Mutating a nanobody against Vibrio chorismate mutase

The target is chorismate mutase from Vibrio: MARQTHHLDNVIARLLRDRGLIKHEIESYLKREVYHLQPNEIAKVKKYAMHFGLDAQGKLIEEILEIRRESLIHKLTHSAIETKPLSVA

The starting nanobody, numbered sequentially along the chain: QVQLQESGGGLVQAGGSLRLSCAASGSSFSNFIVGWYRQAPGKQRELVAVITRRSTNYADSVKGRFTISRDNAKNTVYLQMDSLRPEDTAVYYCNALDYTNPPSEYWGQGTQVTVSS

Computed backbone of the complex, before any changes:
Amino acid sequence: MARQTHHLDNVIARLLRDRGLIKHEIESYLKREVYHLQPNEIAKVKKYAMHFGLDAQGKLIEEILEIRRESLIHKLTHSAIETKPLSVA
Amino acid sequence: QVQLQESGGGLVQAGGSLRLSCAASGSSFSNFIVGWYRQAPGKQRELVAVITRRSTNYADSVKGRFTISRDNAKNTVYLQMDSLRPEDTAVYYCNALDYTNPPSEYWGQGTQVTVSS
């Protein structure tokens, strides 16, 4: 668990707690908004592995996640994003 | 909206060099994952090189001959192609992936590279 915690996840979690989300809602938000890859994204990540190997795929995935974290922090700081719990779907 | 414009293609003799450019307009693409693809007649489009914020990667067929680079001030990605071979003949396409959520993908129109023997 500790090795899966990114420092920017902690920043996002704090911003979400400030907006009234509780622990399981924050975990669901991070899973949905940071860690979930859409099918077309999965296909492109697999294509990268086929051409460049698993090490390059891993680095690409980490960069995708970091880009997403930075985008969310920007949006949450500027109050542009919906933060309702996932169950409201 | 991001629009991509490739340039720098042309006719060159084997052993020669070309530099392709992919210029983005509409917004900065400094955080995008940018790739060059190529497609020869009758073949599937193949990934040639990719640049991210922190890395570059190349297809084995072009390693040591091609170099991808980015100039964020000019909002442009380059593909320097040296030691060109006839089998490098193809239409080269720039692809940019914005992996924010929701993700966006953009393609250029392509630029023809023809390498004569």

The structures and binding effects described here are all computed, and none has been measured.

1. The first mutation is E105S in CDR3, where the binder's glutamate lies against target K44 and forms a salt bridge with it. Swapped into the starting design, our first baseline, it leaves predicted binding about the same. Serine only grazes K44, while binder N101 gains a hydrogen bond to the backbone of target E33. The salt bridge seems dispensable, or its loss is offset. The baseline keeps E105.

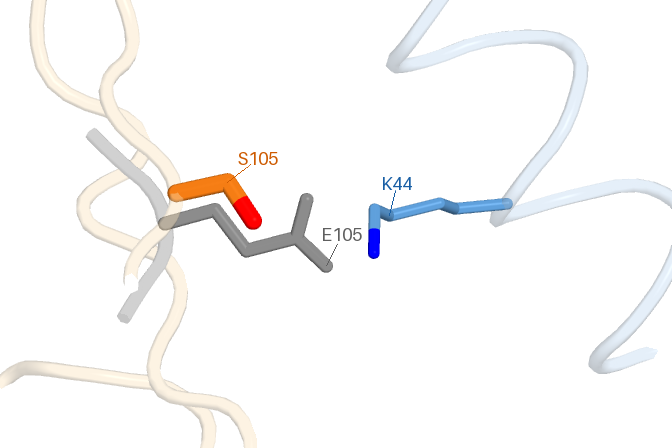
E105S beside target K44, with the old side chain in gray, the new one in orange and the target in blue. These views use one predicted model apiece and draw its polar contacts as dashes; the text follows the consensus of the predictions, so the two can differ.

2. Y58R replaces a CDR2 tyrosine that only brushes target F52. Applied to this binder, it is predicted to be neutral. Arginine makes the same marginal contact, so the position probably lies too near the edge of the interface for this swap to matter. Y58 stays.

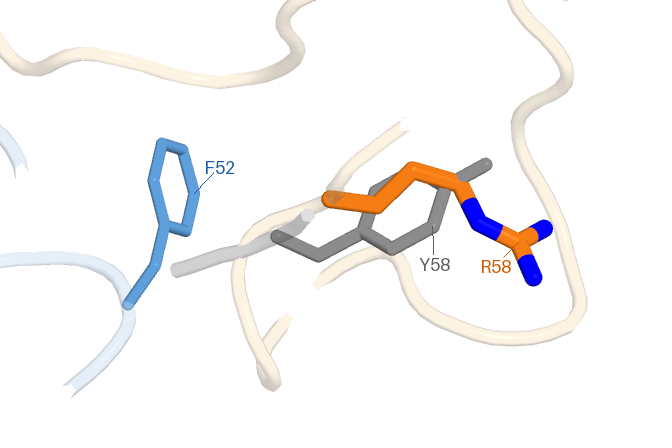
Y58R shown with target F52.

3. Y99R changes a CDR3 tyrosine that rests against target E41 and I64 and has a backbone hydrogen bond to target R68. The result is a far looser predicted binder than the baseline, and it is dropped. The variant cannot be placed reliably on the target, so its contacts are unknown. A flexible, charged chain is probably a poor substitute for a ring beside the hydrophobic I64.

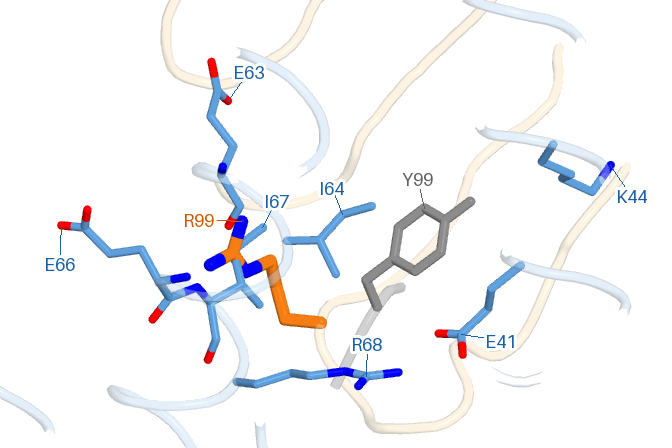
Y99R laid onto the earlier design's pose, among target residues including E41, K44, I64 and R68.

4. R53N removes a CDR2 arginine that forms salt bridges with target E66 and E70, along with a backbone hydrogen bond to target E63. By the model's account, it likely diminishes binding, and no dependable bound structure emerges. Asparagine is short and uncharged, so it presumably cannot replace arginine's pairing with those glutamates. R53 stays.

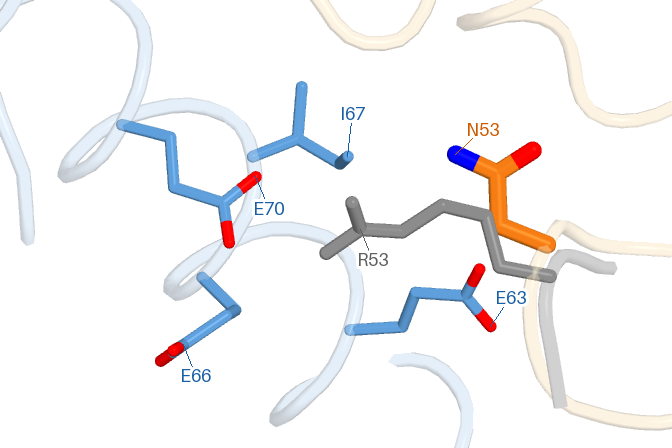
R53N with target E63, E66, I67 and E70.

5. This step combines R54S, N57S and P102I. In CDR2, R54 leans on target E63 and pairs with target E66, and N57 touches target F52; P102 in CDR3 has no lasting target contact. Put into the baseline together, they impair predicted binding and are discarded. The binding geometry is uncertain. A lost charge pair, reduced packing or a more flexible CDR3 could each contribute, and this step cannot separate them.

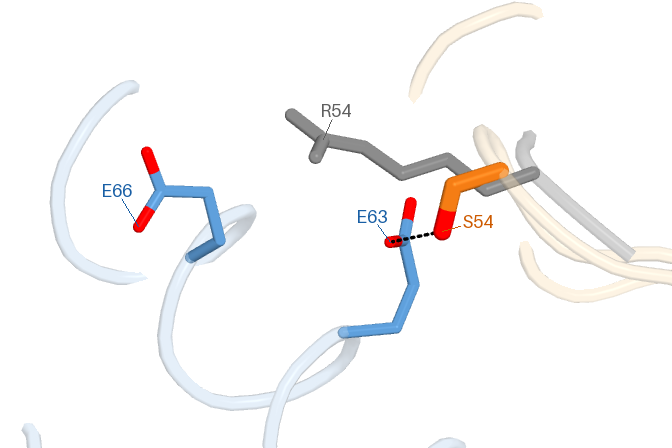
R54S with target E63 and E66.

6. V50F enlarges a CDR2 valine that sits against target Y48 and F52. The mutation is predicted to be detrimental to binding, with no trustworthy placement on the target. Adding a ring beside aromatic residues can improve packing when there is room, but here valine may already fill the available space. V50 is retained.

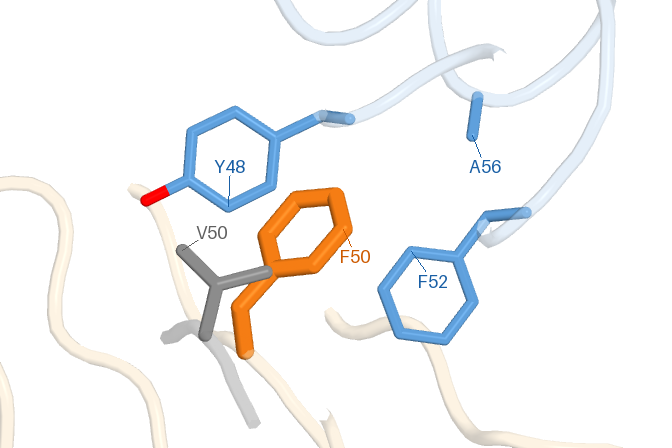
V50F with target Y48, F52 and A56.

7. V50F now comes with R53Y and S55Y, all in CDR2. V50 contacts target Y48 and F52, R53 engages target E63, E66 and E70, and S55 just reaches E63. This variant is modelled as a much looser binder than the baseline and is set aside. Its contacts cannot be read with confidence. The drop exceeds that for V50F alone, which suggests an added cost from losing the arginine's charge, crowding the loop with rings, or both.

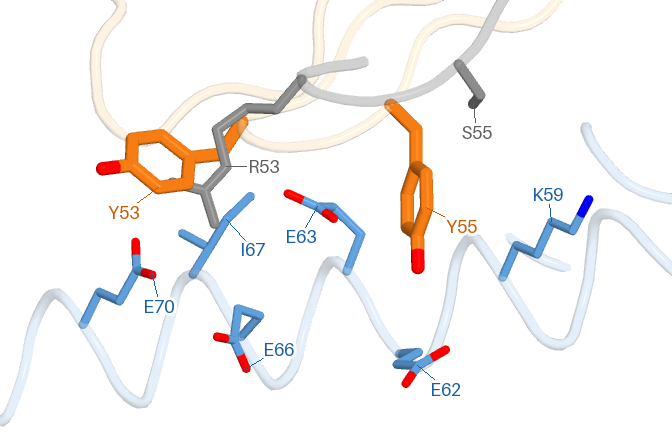
R53Y and S55Y with target K59, E62, E63, E66, I67 and E70.

8. Y99N puts a small polar residue in place of the tyrosine lying against target E41 and I64. According to the model, it likely weakens binding, so it is not adopted. There is no reliable complex to inspect, but both asparagine and arginine fall short of tyrosine, which suggests that this site favors a broad ring surface.

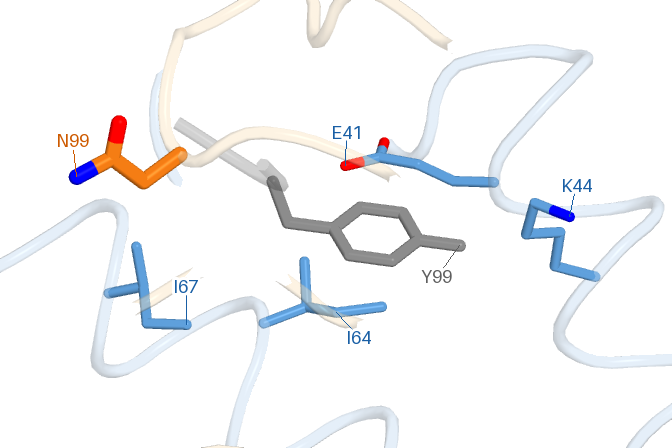
Y99N with target E41, K44, I64 and I67.

9. T52I changes the CDR2 threonine that hydrogen bonds to target E63. Introduced into the baseline, it impairs computed binding and leaves the bound arrangement unclear. Isoleucine is branched like threonine but has no hydroxyl, so it probably removes a hydrogen bond and puts a greasy group beside a carboxylate. T52 stays.

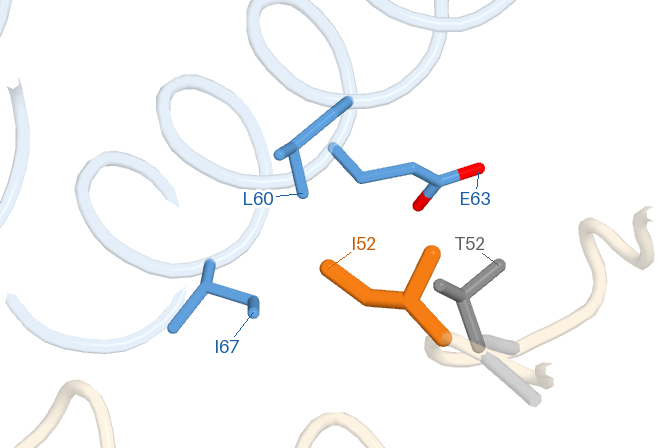
T52I with target L60, E63 and I67.

10. N57D, D98G and T100S go in together. Binder N57 contacts target F52, D98 has no steady partner on the target, and T100 rests on target S71. The combination is predicted to be strongly detrimental and is rejected. Without a credible bound structure, the cause is open: aspartate may be unwelcome beside the aromatic F52, glycine may loosen CDR3, and serine gives up a methyl group that could help packing.

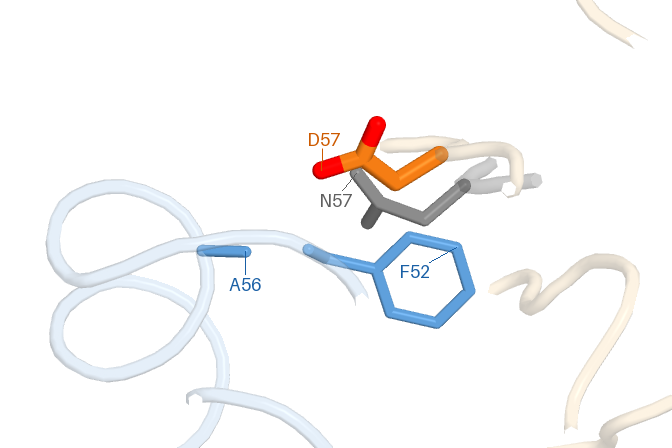
N57D with target F52 and A56.

11. R54S is tried alone, removing the arginine that lies on target E63 and forms a salt bridge with target E66. The resulting binder is predicted to be about as tight as the baseline, which keeps R54. S54 loses the salt bridge but makes a backbone hydrogen bond to E63. This arginine appears less important than its neighbor R53, and the loss in step 5 probably involves N57S or P102I, alone or in combination with the other changes.

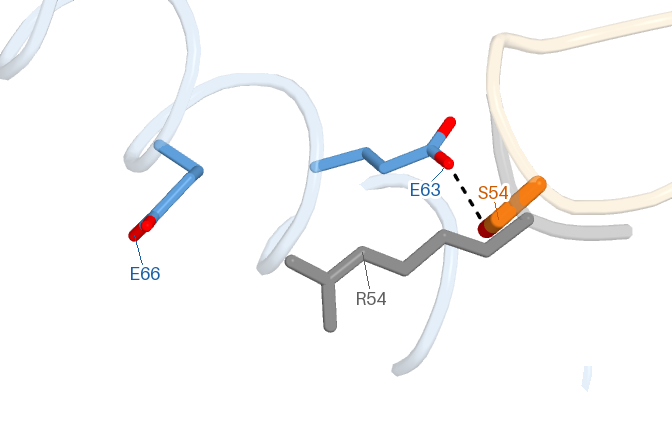
R54S alongside target E63 and E66.

12. Y99W puts a larger ring system where tyrosine meets target E41 and I64 and makes a backbone hydrogen bond to target R68. From what the model says, it likely enhances binding by a large margin. Tryptophan keeps the contacts with E41 and I64 and extends to target K44 and V45. Binder N101 also gains a hydrogen bond to the backbone of target E33 and settles against R68. The indole probably covers this patch of helical surface more fully, including the nonpolar stems of the charged side chains. Y99W enters the baseline.

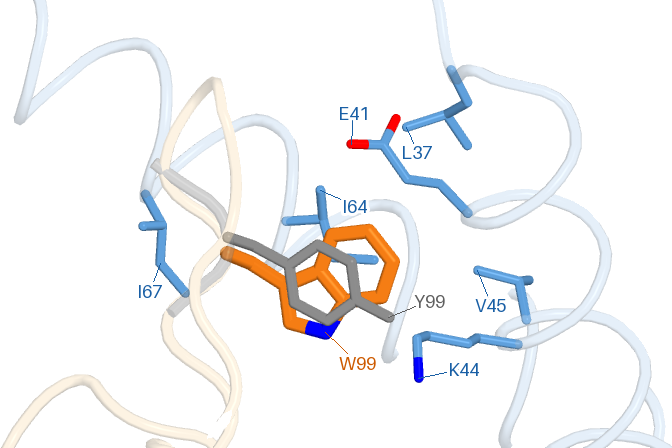
Y99W with target L37, E41, K44, V45, I64 and I67.

13. Next come I33A, R54G and T100I. In this baseline, I33 of CDR1 touches target L60, R54 lies on target E63, and T100 only skims target I67, R68 and S71. Swapped in together, they leave predicted binding essentially unchanged and are not carried forward. A33 has no steady contact, G54 makes a backbone hydrogen bond to E63, and I100 presses against I67 and S71. Binder N31 now reaches I67 and W99 reaches L60, but N101 loses the contacts gained in step 12. The gains and losses may simply cancel.

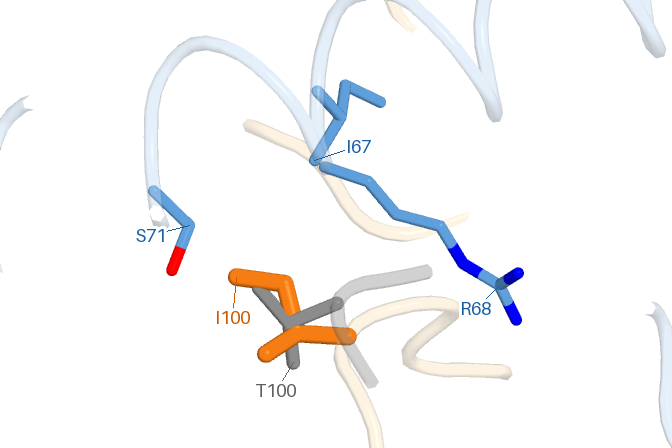
T100I with target I67, R68 and S71.

14. P103S replaces a CDR3 proline that sits against target E41. Applied to this binder, it is predicted to be highly beneficial. Serine keeps that contact and adds a hydrogen bond to E41, while binder N101 gains a hydrogen bond to target E33. Proline has no hydrogen bond donor, whereas serine offers both a hydroxyl and a backbone NH, which likely suits a neighboring carboxylate. The baseline now carries Y99W and P103S.

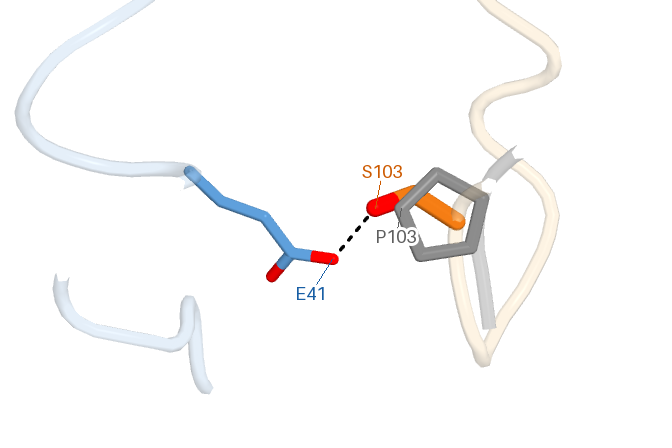
P103S with target E41.

15. This step makes N57D, W99Y and T100S. By now N57 hydrogen bonds to target Y48 as well as touching F52. W99 covers target E41, K44, V45 and I64, with a backbone hydrogen bond to R68, and T100 meets target S71. The variant comes out as a far looser predicted binder and is dropped. No bound arrangement is convincing. Giving up tryptophan is a natural suspect, but N57D and T100S also appear in step 10, so they may share the blame.

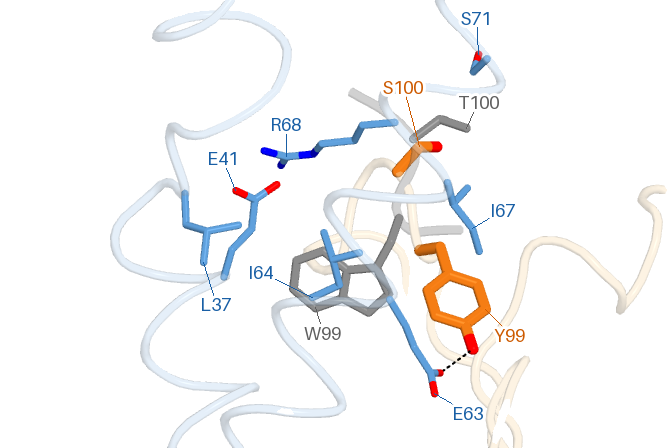
W99Y and T100S among target residues including E41, I64, I67, R68 and S71.

16. N57H, W99E and S103D alter, respectively, the contacts with target Y48 and F52, the packing around target V45 and I64, and the hydrogen bond to target E41. The model indicates that they likely diminish binding severely, and the baseline stands. The new contacts are unresolved. Placing carboxylates at binder positions 99 and 103 plausibly repels E41, on top of losing the indole, although no mutation is isolated here.

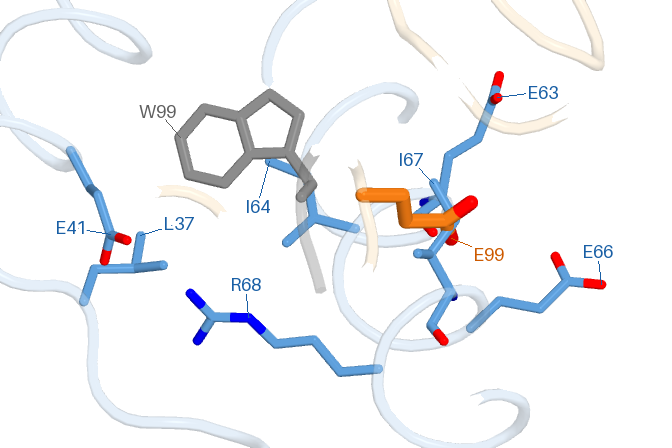
W99E laid onto the earlier design's pose, among target residues including E41, E63, I64 and R68.

17. F29I and F32Y in CDR1 are combined with L97Y in CDR3. Neither phenylalanine contacts the target consistently, while L97 lies against target K44. Swapped into the baseline, the set boosts predicted binding, and all three mutations are kept. I29 and Y32 still have no steady target contact, Y97 still lies against K44, and binder R53 loses a contact with target I67. These contacts do not explain the gain; an effect on loop shape is possible, but no single mutation can be credited.

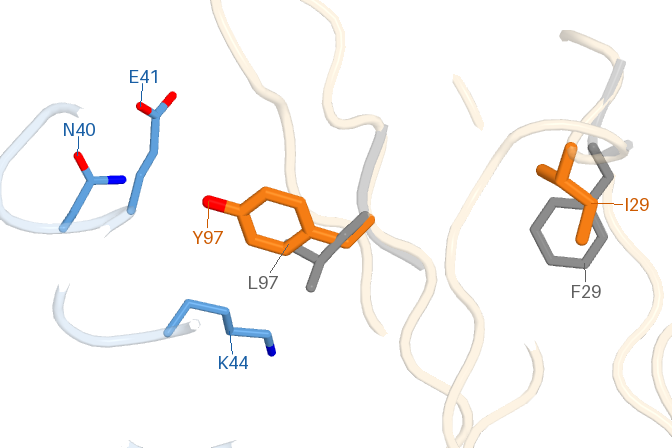
L97Y and F29I with target N40, E41 and K44.

18. W99Y is tested alone, replacing the tryptophan that spans target E41, K44, V45 and I64. It is predicted to be very detrimental to binding. Tyrosine retains E41, K44, I64 and the backbone hydrogen bond to target R68, but no longer reaches V45. Binder R53 and R54 also lose their salt bridges to target E66, although Y97 gains a hydrogen bond to target N40. This mirrors step 12 and suggests that the larger ring both fills its own site and helps keep CDR2 seated. W99 stays.

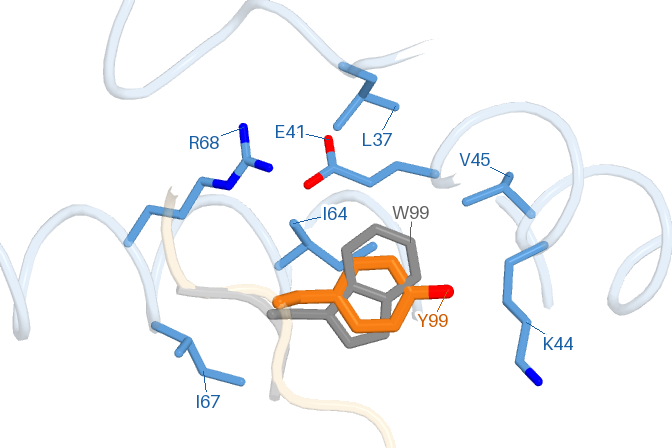
W99Y with target L37, E41, K44, V45, I64, I67 and R68.

19. A59V enlarges a CDR2 alanine that makes only glancing contact with target F52. The resulting design is expected to bind about as tightly as the baseline. Valine brushes target H51 and F52, probably too lightly for its extra carbons to add useful packing. A59 is kept.

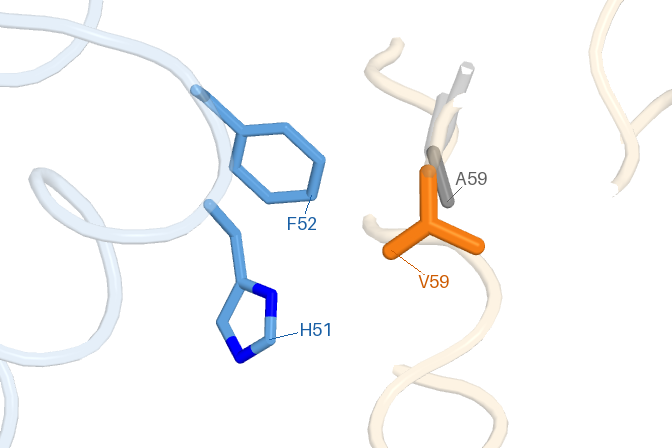
A59V with target H51 and F52.

The best design overall is the one from step 17, carrying F29I, F32Y, L97Y, Y99W and P103S. It is predicted to bind far better than the starting nanobody, and its interface is modelled with confidence.

Its sequence is: QVQLQESGGGLVQAGGSLRLSCAASGSSISNYIVGWYRQAPGKQRELVAVITRRSTNYADSVKGRFTISRDNAKNTVYLQMDSLRPEDTAVYYCNAYDWTNPSSEYWGQGTQVTVSS

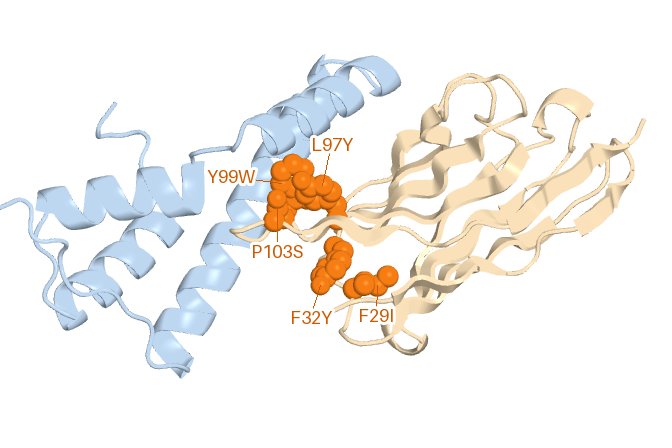
The whole final complex, with the target in pale blue, the binder in pale orange and the side chains that differ from the start as orange spheres.

So what does this target want from a binder? Most clearly, the predictions favor a large aromatic side chain at binder position 99, lying across target E41, K44, V45 and I64. Tryptophan does far better than tyrosine in two different backgrounds, and arginine and asparagine both do worse than tyrosine. Nearby, the predictions favor a small hydrogen bond donor, serine, at position 103 facing E41. Around these positions in the final model, binder N101 hydrogen bonds to target R32 and E33, while target K44 is held by binder Y37, N95, Y97 and E105.

In CDR2, the predictions favor polar and positive partners for the target's acidic stretch: threonine at binder position 52 for target E63, and arginine at 53 for target E66 and E70. The target's aromatic patch of Y48, H51 and F52 is met by the binder's modestly sized L47, V50 and N57. Of these, only V50 is tested alone, so the case for the others is less direct.

The changes that the predictions argue against are a smaller or charged residue at binder position 99, a bulky ring at 50, a hydrophobic replacement at 52 and loss of the arginine at 53. Acidic residues at 57 and 103 are also suspect, though they appear only alongside other mutations. The single swaps tried at 54, 58, 59 and 105 make little predicted difference, even where they remove a salt bridge, so the side chains to preserve first are W99, S103, R53, T52 and V50.